Nanobody design against a bacterial restriction endonuclease S subunit

The target is a bacterial restriction endonuclease subunit S, or possibly one domain of it. The site in question consists mostly of loops, with small contributions from a helix and a strand.

Target sequence: MGEVATVSSGGTPNRAIASYWNGSIPWVSTGLINFNFINKVDEYITEEGLDNSSAKLFSQGTLLIAMYGQGKTRGKVAMLNIEATTNQACGAITTNKNILNPLFAFQNLTKRYDEIRDLSNQGGQENLSAGIIKGIEINFPKIPEQQKIASFLSLIDERITTQNKII

Starting nanobody (VHH) sequence: QVQLVESGGGLVQAGGSLRLSCAASRSISRDTVYGWYRQAPGKQRELVADIFSNGNTDYADSVKGRFTIARDNAKNTAYLQMNSLKPEDTAVYYCNADDLSNPKFNLWGQGTQVTVSS

Backbone model:
């Protein structure tokens, strides 16, 4: 993963400073990450909040992975369909799009949720580090085939989701 | 320091209901995820339900449709409504508070016993 992608984390602007919040910049909390595309958020920050915190602005197509969290949270992935910032418990994976298609990577990591959770550091808390995420091995064909596979799997996922709502 | 105190456990017949409460002794971060976990004798601790600051929830498959997690931020309290209880729900139930804005902050309660008789 680290050879074909950049891994970083976000930040939470100081909640005591009202001028950092309720702006126009989307801010993703870990609760929005559930094997999905993120099209909207519950909270926004200002440019002042962004500039005065560890928050970072990530482009559309960035993958988010929950690095921290008890229960089922750790190892969940999502893909940004908007430009957004995130809290520090989210790992942001930005692929080199010339080598690794973001949607293909998203689908690959989604399928490997249990495997990825087993990689977590056991030092008293079950956390995924950026180093562990960079060390995730991913096998992939050339970009044109990645795109075909990703498009096919997306159609299958849409069919399964529709069927589950009927049931 | 902040402590979590579980309450509401006890003995109940199958088909009955219980409501568990988990109260934090002081105000805690709004970015906290509350979770209920349970551990039956001889088994590993397992997630029952958790609830995020935005109200999103997760449930174990074995409790979906029967249990509901809720939170009251003004009271720094999480609740687990347990309906249609089964003998296999018998366990010690633990509350967890996990501050996602401070990854080293993770609190556990002492546990409350739930026993479901057939």
């Amino acid at each position: 993963m680290g050879e074909v992608a950049t891994v970083s984390s976000g930040g939470t602007p100081n909640r005591a400073i009202a001028s950092y919040w309720n702006g126009s910049i989307p801010w993703v909390s870990t609760g929005l990450i559930n094997f999905n595309f993120i099209n909207k958020v519950d909270e926004y920050i200002t440019e002042e909040g962004l500039d005065n915190s560890s928050a970072k602005l990530f482009s559309q197509g960035t993958l988010l992975i929950a690095m921290y969290g008890q229960g089922k949270t750790r190892g969940k992935v999502a893909m940004l369909n908007i430009e957004a910032t995130t809290n520090q418990a989210c790992g942001a994976i930005t692929t080199n799009k010339n080598i690794l298609n973001p949607l293909f990577a998203f689908q690959n990591l989604t399928k490997r949720y249990d495997e990825i959770r087993d990689l977590s550091n056991q030092g008293g808390q079950e956390n995924l580090s950026a180093g562990i995420i960079k060390g995730i091995e991913i096998n992939f064909p050339k970009i044109p085939e990645q795109q075909k596979i990703a498009s096919f799997l997306s159609l299958i996922d849409e069919r399964i989701t529709t069927q589950n709502k009927i049931i | 320091q902040v402590q979590l105190v579980e309450s509401g456990g006890g003995l109940v017949q199958a088909g009955g209901s219980l409501r568990l409460s988990c109260a934090a002794s002081r105000s805690i971060s709004r970015d906290t995820v509350y979770g209920w976990y349970r551990q039956a004798p001889g088994k590993q601790r397992e997630l029952v339900a958790d609830i995020f600051s935005n109200g999103n929830t997760d449930y174990a498959d074995s409790v979906k449709g029967r249990f509901t997690i809720a939170r009251d931020n003004a009271k720094n309290t999480a609740y687990l409504q347990m309906n249609s209880l089964k003998p296999e729900d018998t366990a010690v139930y633990y509350c967890n508070a996990d501050d996602l804005s401070n990854p080293k902050f993770n609190l556990w309660g002492q546990g409350t016993q739930v026993t479901v008789s057939s």

Numbering runs sequentially along each chain and follows no antibody scheme. The site includes the target's helical residues T30 to L32, its loop from Y68 to T73, the strand residue K76, and other loop residues such as R15, E43, N87 and Q88. The nanobody meets it with its binding loops (CDR1, CDR2 and CDR3) and part of its framework. All structures here are modeled, and every effect on binding is predicted rather than measured. Each trial is compared with the working design, the best sequence up to that point.

Trial 1 makes the CDR2 replacement N54D, and predicted affinity is lower. The binder's N54 hydrogen-bonds to target D42, whereas the variant cannot be placed reliably on the target. Aspartate lacks the amide donor and would put two negative charges together, which probably explains the loss.

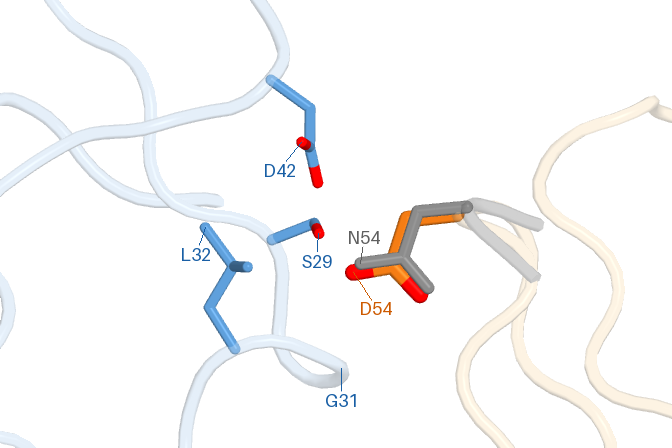
N54D overlaid on the earlier pose near target S29, G31, L32 and D42, with the old side chain gray, the new one orange and target residues blue. Only one of the repeated predictions is pictured each time, with dashes for its possible hydrogen bonds; some don't hold up in repeat predictions, and the text doesn't count them.

Trial 2, L100D+P103S in CDR3, leaves predicted affinity about the same. Like leucine, D100 rests against target T30, and it adds hydrogen bonds to target T30 and N87, while S103 keeps proline's contact with target Y68. The binder's D98 and S101 lose their hydrogen bonds, however, perhaps cancelling the gain. The starting sequence remains the working design.

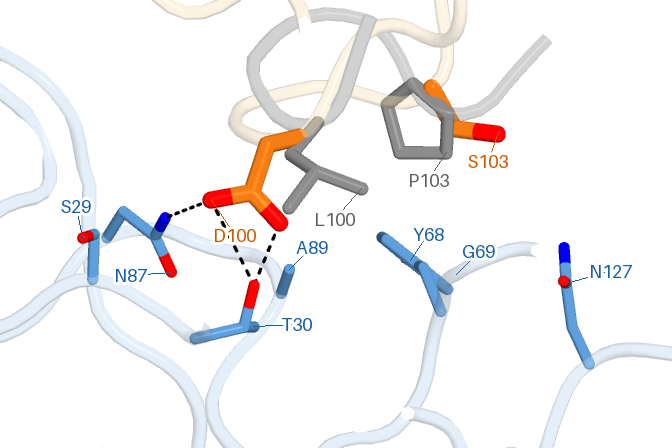
L100D+P103S with target T30, Y68 and N87.

In trial 3, D98K+N102V in CDR3 is predicted to impair binding. The binder's D98 hydrogen-bonds to the backbone of target Q70, while N102 only grazes target Q88. The variant has no dependable binding mode, and the charge reversal at the more engaged position is the likelier cause.

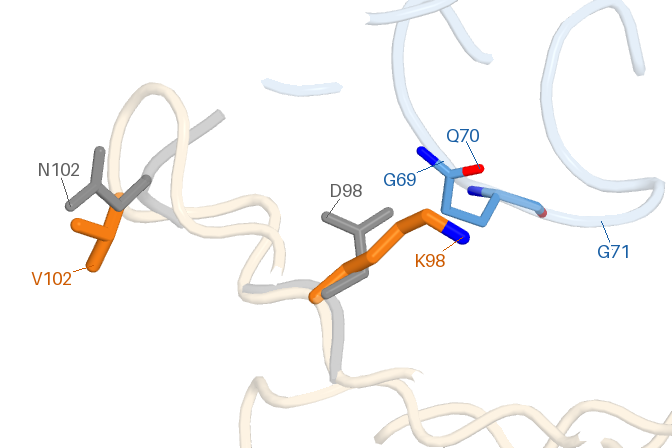
D98K+N102V overlaid on the earlier pose, with target G69, Q70 and G71.

R30P+D31N+K104S, trial 4, comes out behind in the prediction. The CDR1 replacements remove the charges behind two salt bridges, R30 to target E43 and D31 to target R15, while K104 in CDR3 has no lasting contact. Those bridges may matter, but the variant's placement is too uncertain to tell.

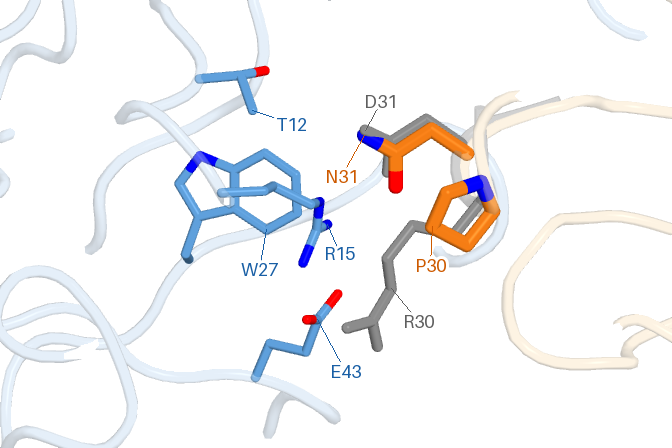
R30P+D31N overlaid on the earlier pose, with target R15, W27 and E43.

Trial 5 combines N56L+N106Y and is predicted to destabilize the complex. Leucine cannot reproduce the hydrogen bond from N56 in CDR2 to the backbone of target G31, and tyrosine adds bulk where N106 in CDR3 brushes target Q70. Either could be responsible, and no trustworthy model separates them.

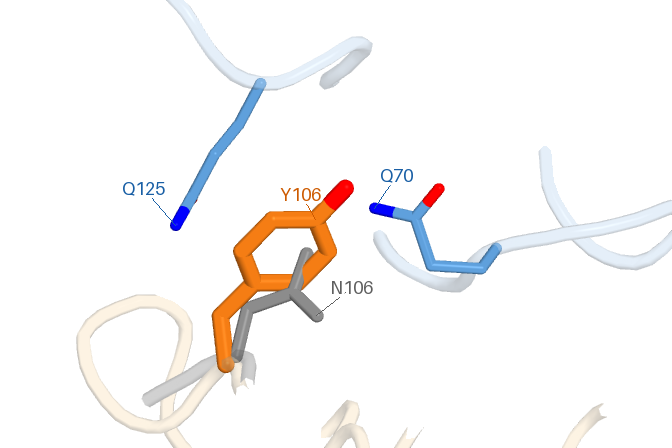
N106Y overlaid on the earlier pose, with target Q70 and Q125.

With D31E+F52K+D98E in trial 6, predicted affinity is far higher. In CDR1, residue 31 trades its salt bridge with target R15 for contact with target S29 and a hydrogen bond to target N87. In CDR2, K52 keeps phenylalanine's contact with target G31, loses that with T73, and lies near the like-charged target K76. In CDR3, E98 retains the bond to the target's Q70 backbone and also reaches G69. Elsewhere, binder N96 gains a hydrogen bond to target Q70, and binder N54 exchanges its bond to target D42 for contact with L32. The longer reach of glutamate plausibly helps, although no single replacement can take the credit. All three enter the working design.

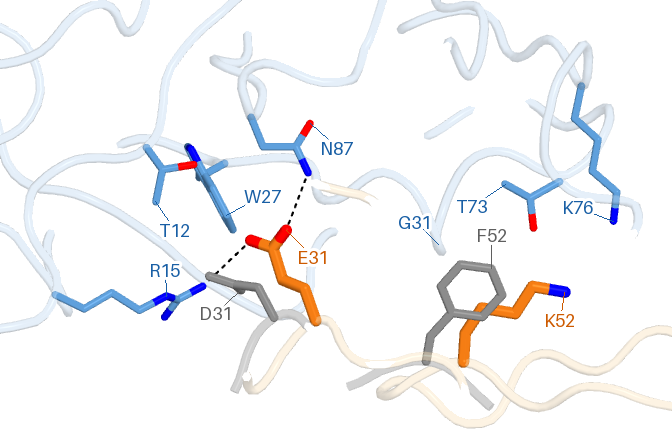
D31E+F52K with target R15, G31, T73, K76 and N87.

Trial 7, E98H+S101N+N106L, is far inferior by the score. All three CDR3 residues make hydrogen bonds in the working design: E98 and N106 to target Q70, and S101, through its backbone, to target Q88. No convincing complex emerges, possibly because two partners of Q70 change at once.

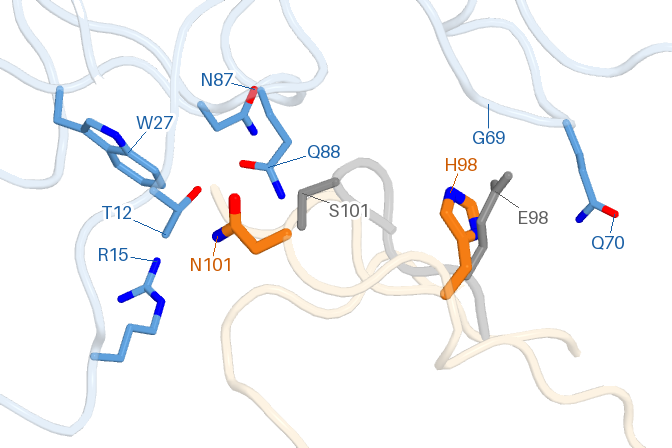
E98H+S101N overlaid on the earlier pose, with target G69, Q70 and Q88.

Trial 8 introduces D50E+Y59I in CDR2 and is predicted to improve binding. Whereas D50 scarcely reaches the target, E50 lies against target G71 and K72 and hydrogen-bonds to the K72 backbone and to T73. Binder K52 also gains packing and a hydrogen bond with target T73. These gains appear to outweigh the loss of the backbone bond from binder Y59 to target K72, the contact of binder N54 with target L32, and the bond from binder N56 to target G31. I59 makes no lasting contact, and both replacements are kept.

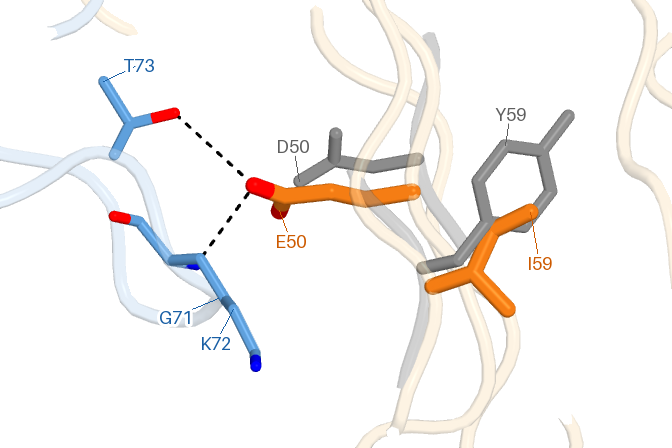
D50E+Y59I with target G71, K72 and T73.

For L100G+S101H+P103N, trial 9, predicted affinity is much lower. In this stretch of CDR3, L100 covers target T30 and T73, the S101 backbone bonds to target Q88, and P103 sits against target Y68. The variant's position is unresolved. Removing leucine and proline may both strip away nonpolar contact and loosen the loop.

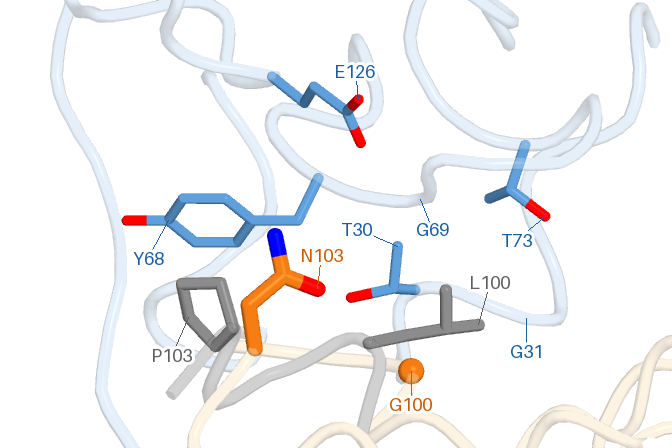
L100G+P103N overlaid on the earlier pose, with target T30, Y68 and T73.

Trial 10, E31I+I59N, comes out far behind in the prediction. Isoleucine in CDR1 cannot supply the hydrogen bond from E31 to target N87, while I59 in CDR2 has no regular partner to lose. This points tentatively to position 31, although the new contacts cannot be established.

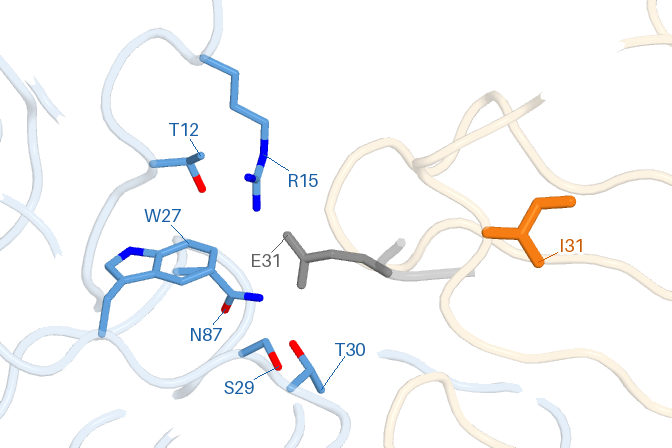
E31I overlaid on the earlier pose, with target R15, S29 and N87.

In trial 11, R30S+E31N+E50D is predicted to impair binding greatly. In the working design, R30 pairs with target E43, E31 bonds to target N87, and E50 holds target G71 to T73. The variant docks differently: S30 has no stable contact, the N31 backbone bonds to target Q60, and D50 forms a salt bridge with target K97. These contacts seem a poor substitute for the original set.

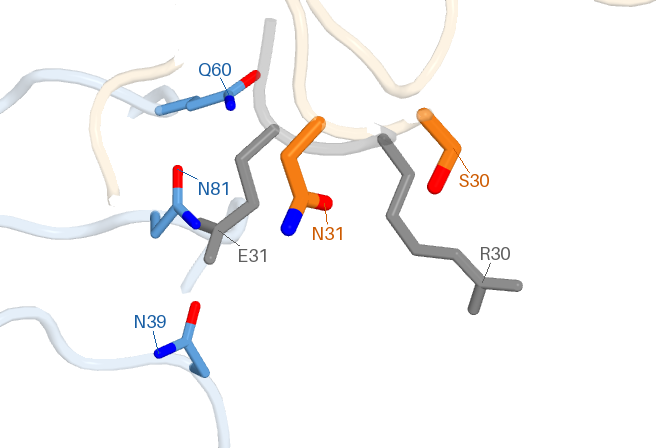
R30S+E31N with the old binder overlaid on the new pose, near target N39, Q60 and N81.

R30H+L100R, trial 12, is predicted to destabilize the complex severely. Histidine is unlikely to sustain the CDR1 salt bridge to target E43, and arginine brings a long, charged chain to where L100 in CDR3 fits against target T30 and T73. Without a reliable model, both remain suspects.

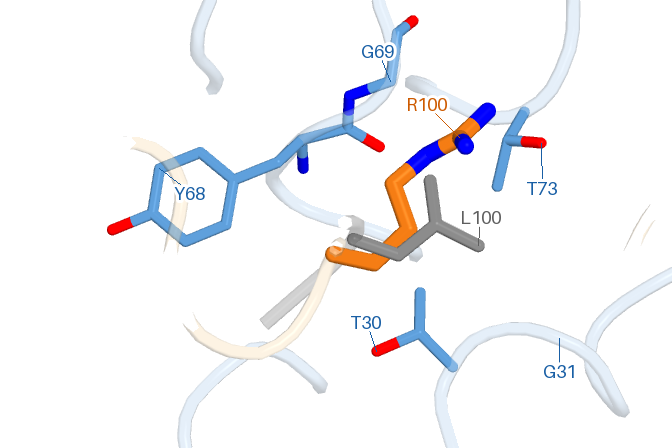
L100R overlaid on the earlier pose, with target T30, Y68 and T73.

Trial 13 makes the single CDR2 replacement D58L, and predicted affinity is far lower. The binder's D58 lies against target K72 and forms a salt bridge with target K76, while the leucine variant finds no convincing fit. A negative charge beside these two lysines therefore appears important.

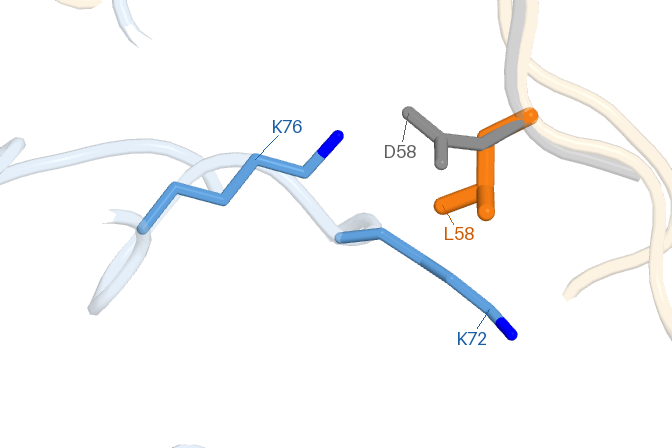
D58L overlaid on the earlier pose, with target K72 and K76.

Trial 14, Y34M in CDR1, comes out ahead in the prediction and joins the working design. Neither side chain touches the target consistently. Binder E31 gains contact with target S29 and framework Y37 with target Q70, while binder E50 loses its packing against target K72. The effect may be indirect, since no contact at position 34 explains it.

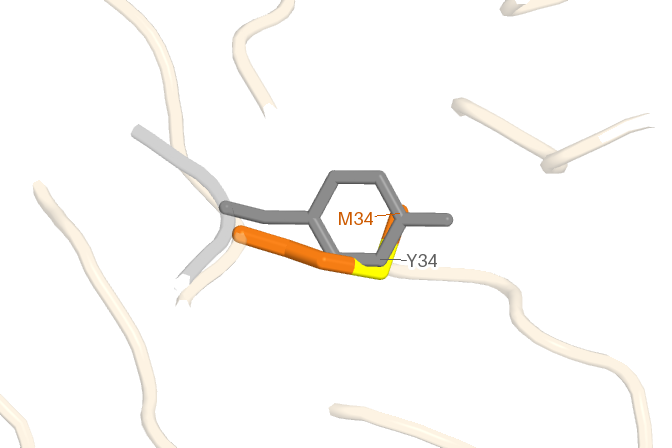
Y34M, with no target residue near enough to be drawn.

In trial 15, R30L+N54G+L100V is far inferior by the score. The replacements span all three CDRs: R30 now rests against target E43, N54 hydrogen-bonds to the backbone of target G31, and L100 touches target T30 and T73. Shorter side chains could weaken each contact, but the variant's arrangement is uncertain.

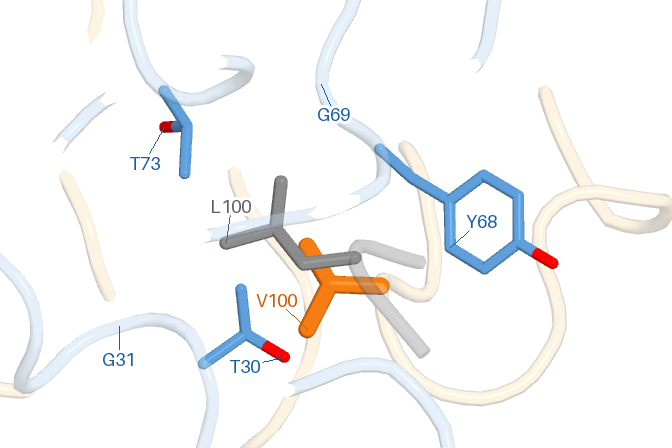
L100V overlaid on the earlier pose, with target T30, Y68 and T73.

Trial 16, E98H alone, is predicted to impair binding severely. E98 in CDR3 lies along target G69 and Q70 and bonds to the Q70 backbone, whereas histidine yields no credible complex. Its rigid, mostly neutral ring probably cannot stand in for the flexible acid. This replacement may also be enough to account for trial 7.

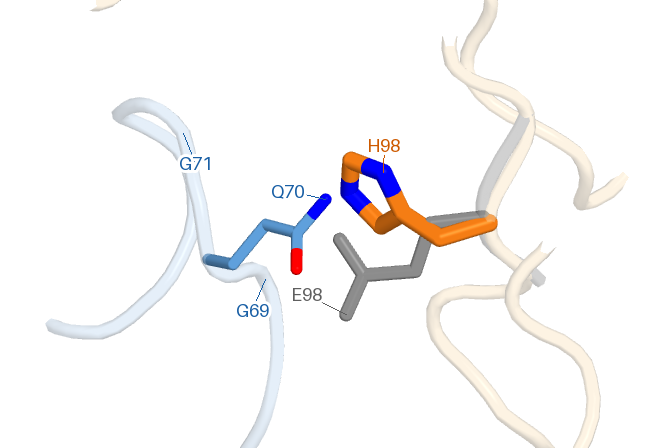
E98H overlaid on the earlier pose, with target G69, Q70 and G71.

The best design overall is that of trial 14, which carries D31E+Y34M+D50E+F52K+Y59I+D98E. Its predicted affinity is far higher than that of the starting nanobody, and its interface is modeled with confidence.

Final sequence: QVQLVESGGGLVQAGGSLRLSCAASRSISRETVMGWYRQAPGKQRELVAEIKSNGNTDIADSVKGRFTIARDNAKNTAYLQMNSLKPEDTAVYYCNAEDLSNPKFNLWGQGTQVTVSS

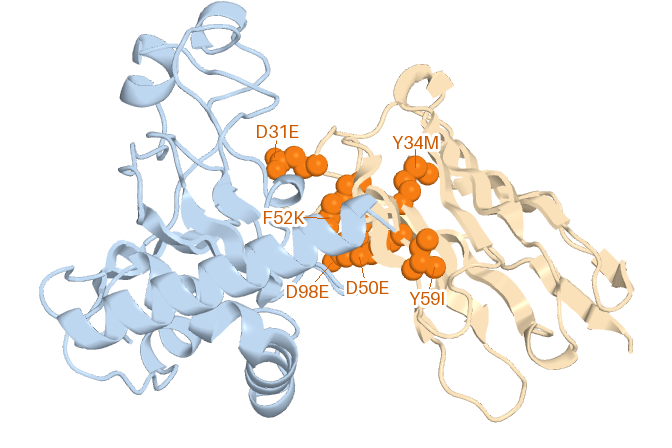
The whole final complex, with the target pale blue, the binder pale orange and side chains that differ from the start as orange spheres.

The predictions favor a binder that grips the target loop from Y68 to T73, in good part through hydrogen bonds to its backbone. The clearest preferences, each tested by a single replacement, are an acid at binder position 58, facing target K72 and K76, and glutamate over histidine at 98, facing target G69 and Q70. Glutamate also appears favorable at 50, reaching the target's K72 backbone, and at 31, reaching target N87, although both are supported only in combination, as is lysine at 52. Methionine is preferred to tyrosine at 34 without touching the target.

Around these positions, the modeled interface relies on aromatic or nonpolar side chains at binder Y37, L47, L100 and P103, amides at N54, N96 and N106, the S101 backbone, and R30 against target E43. A polar pair, aspartate at 100 with serine at 103, is tolerated without predicted gain. The predictions disfavor removing the acids at 58 or 98 and placing one at 54 beside target D42. Less certainly, because the evidence comes from combined replacements, they also disfavor losing arginine at 30 or the acid at 31, and putting glycine, valine or arginine at 100.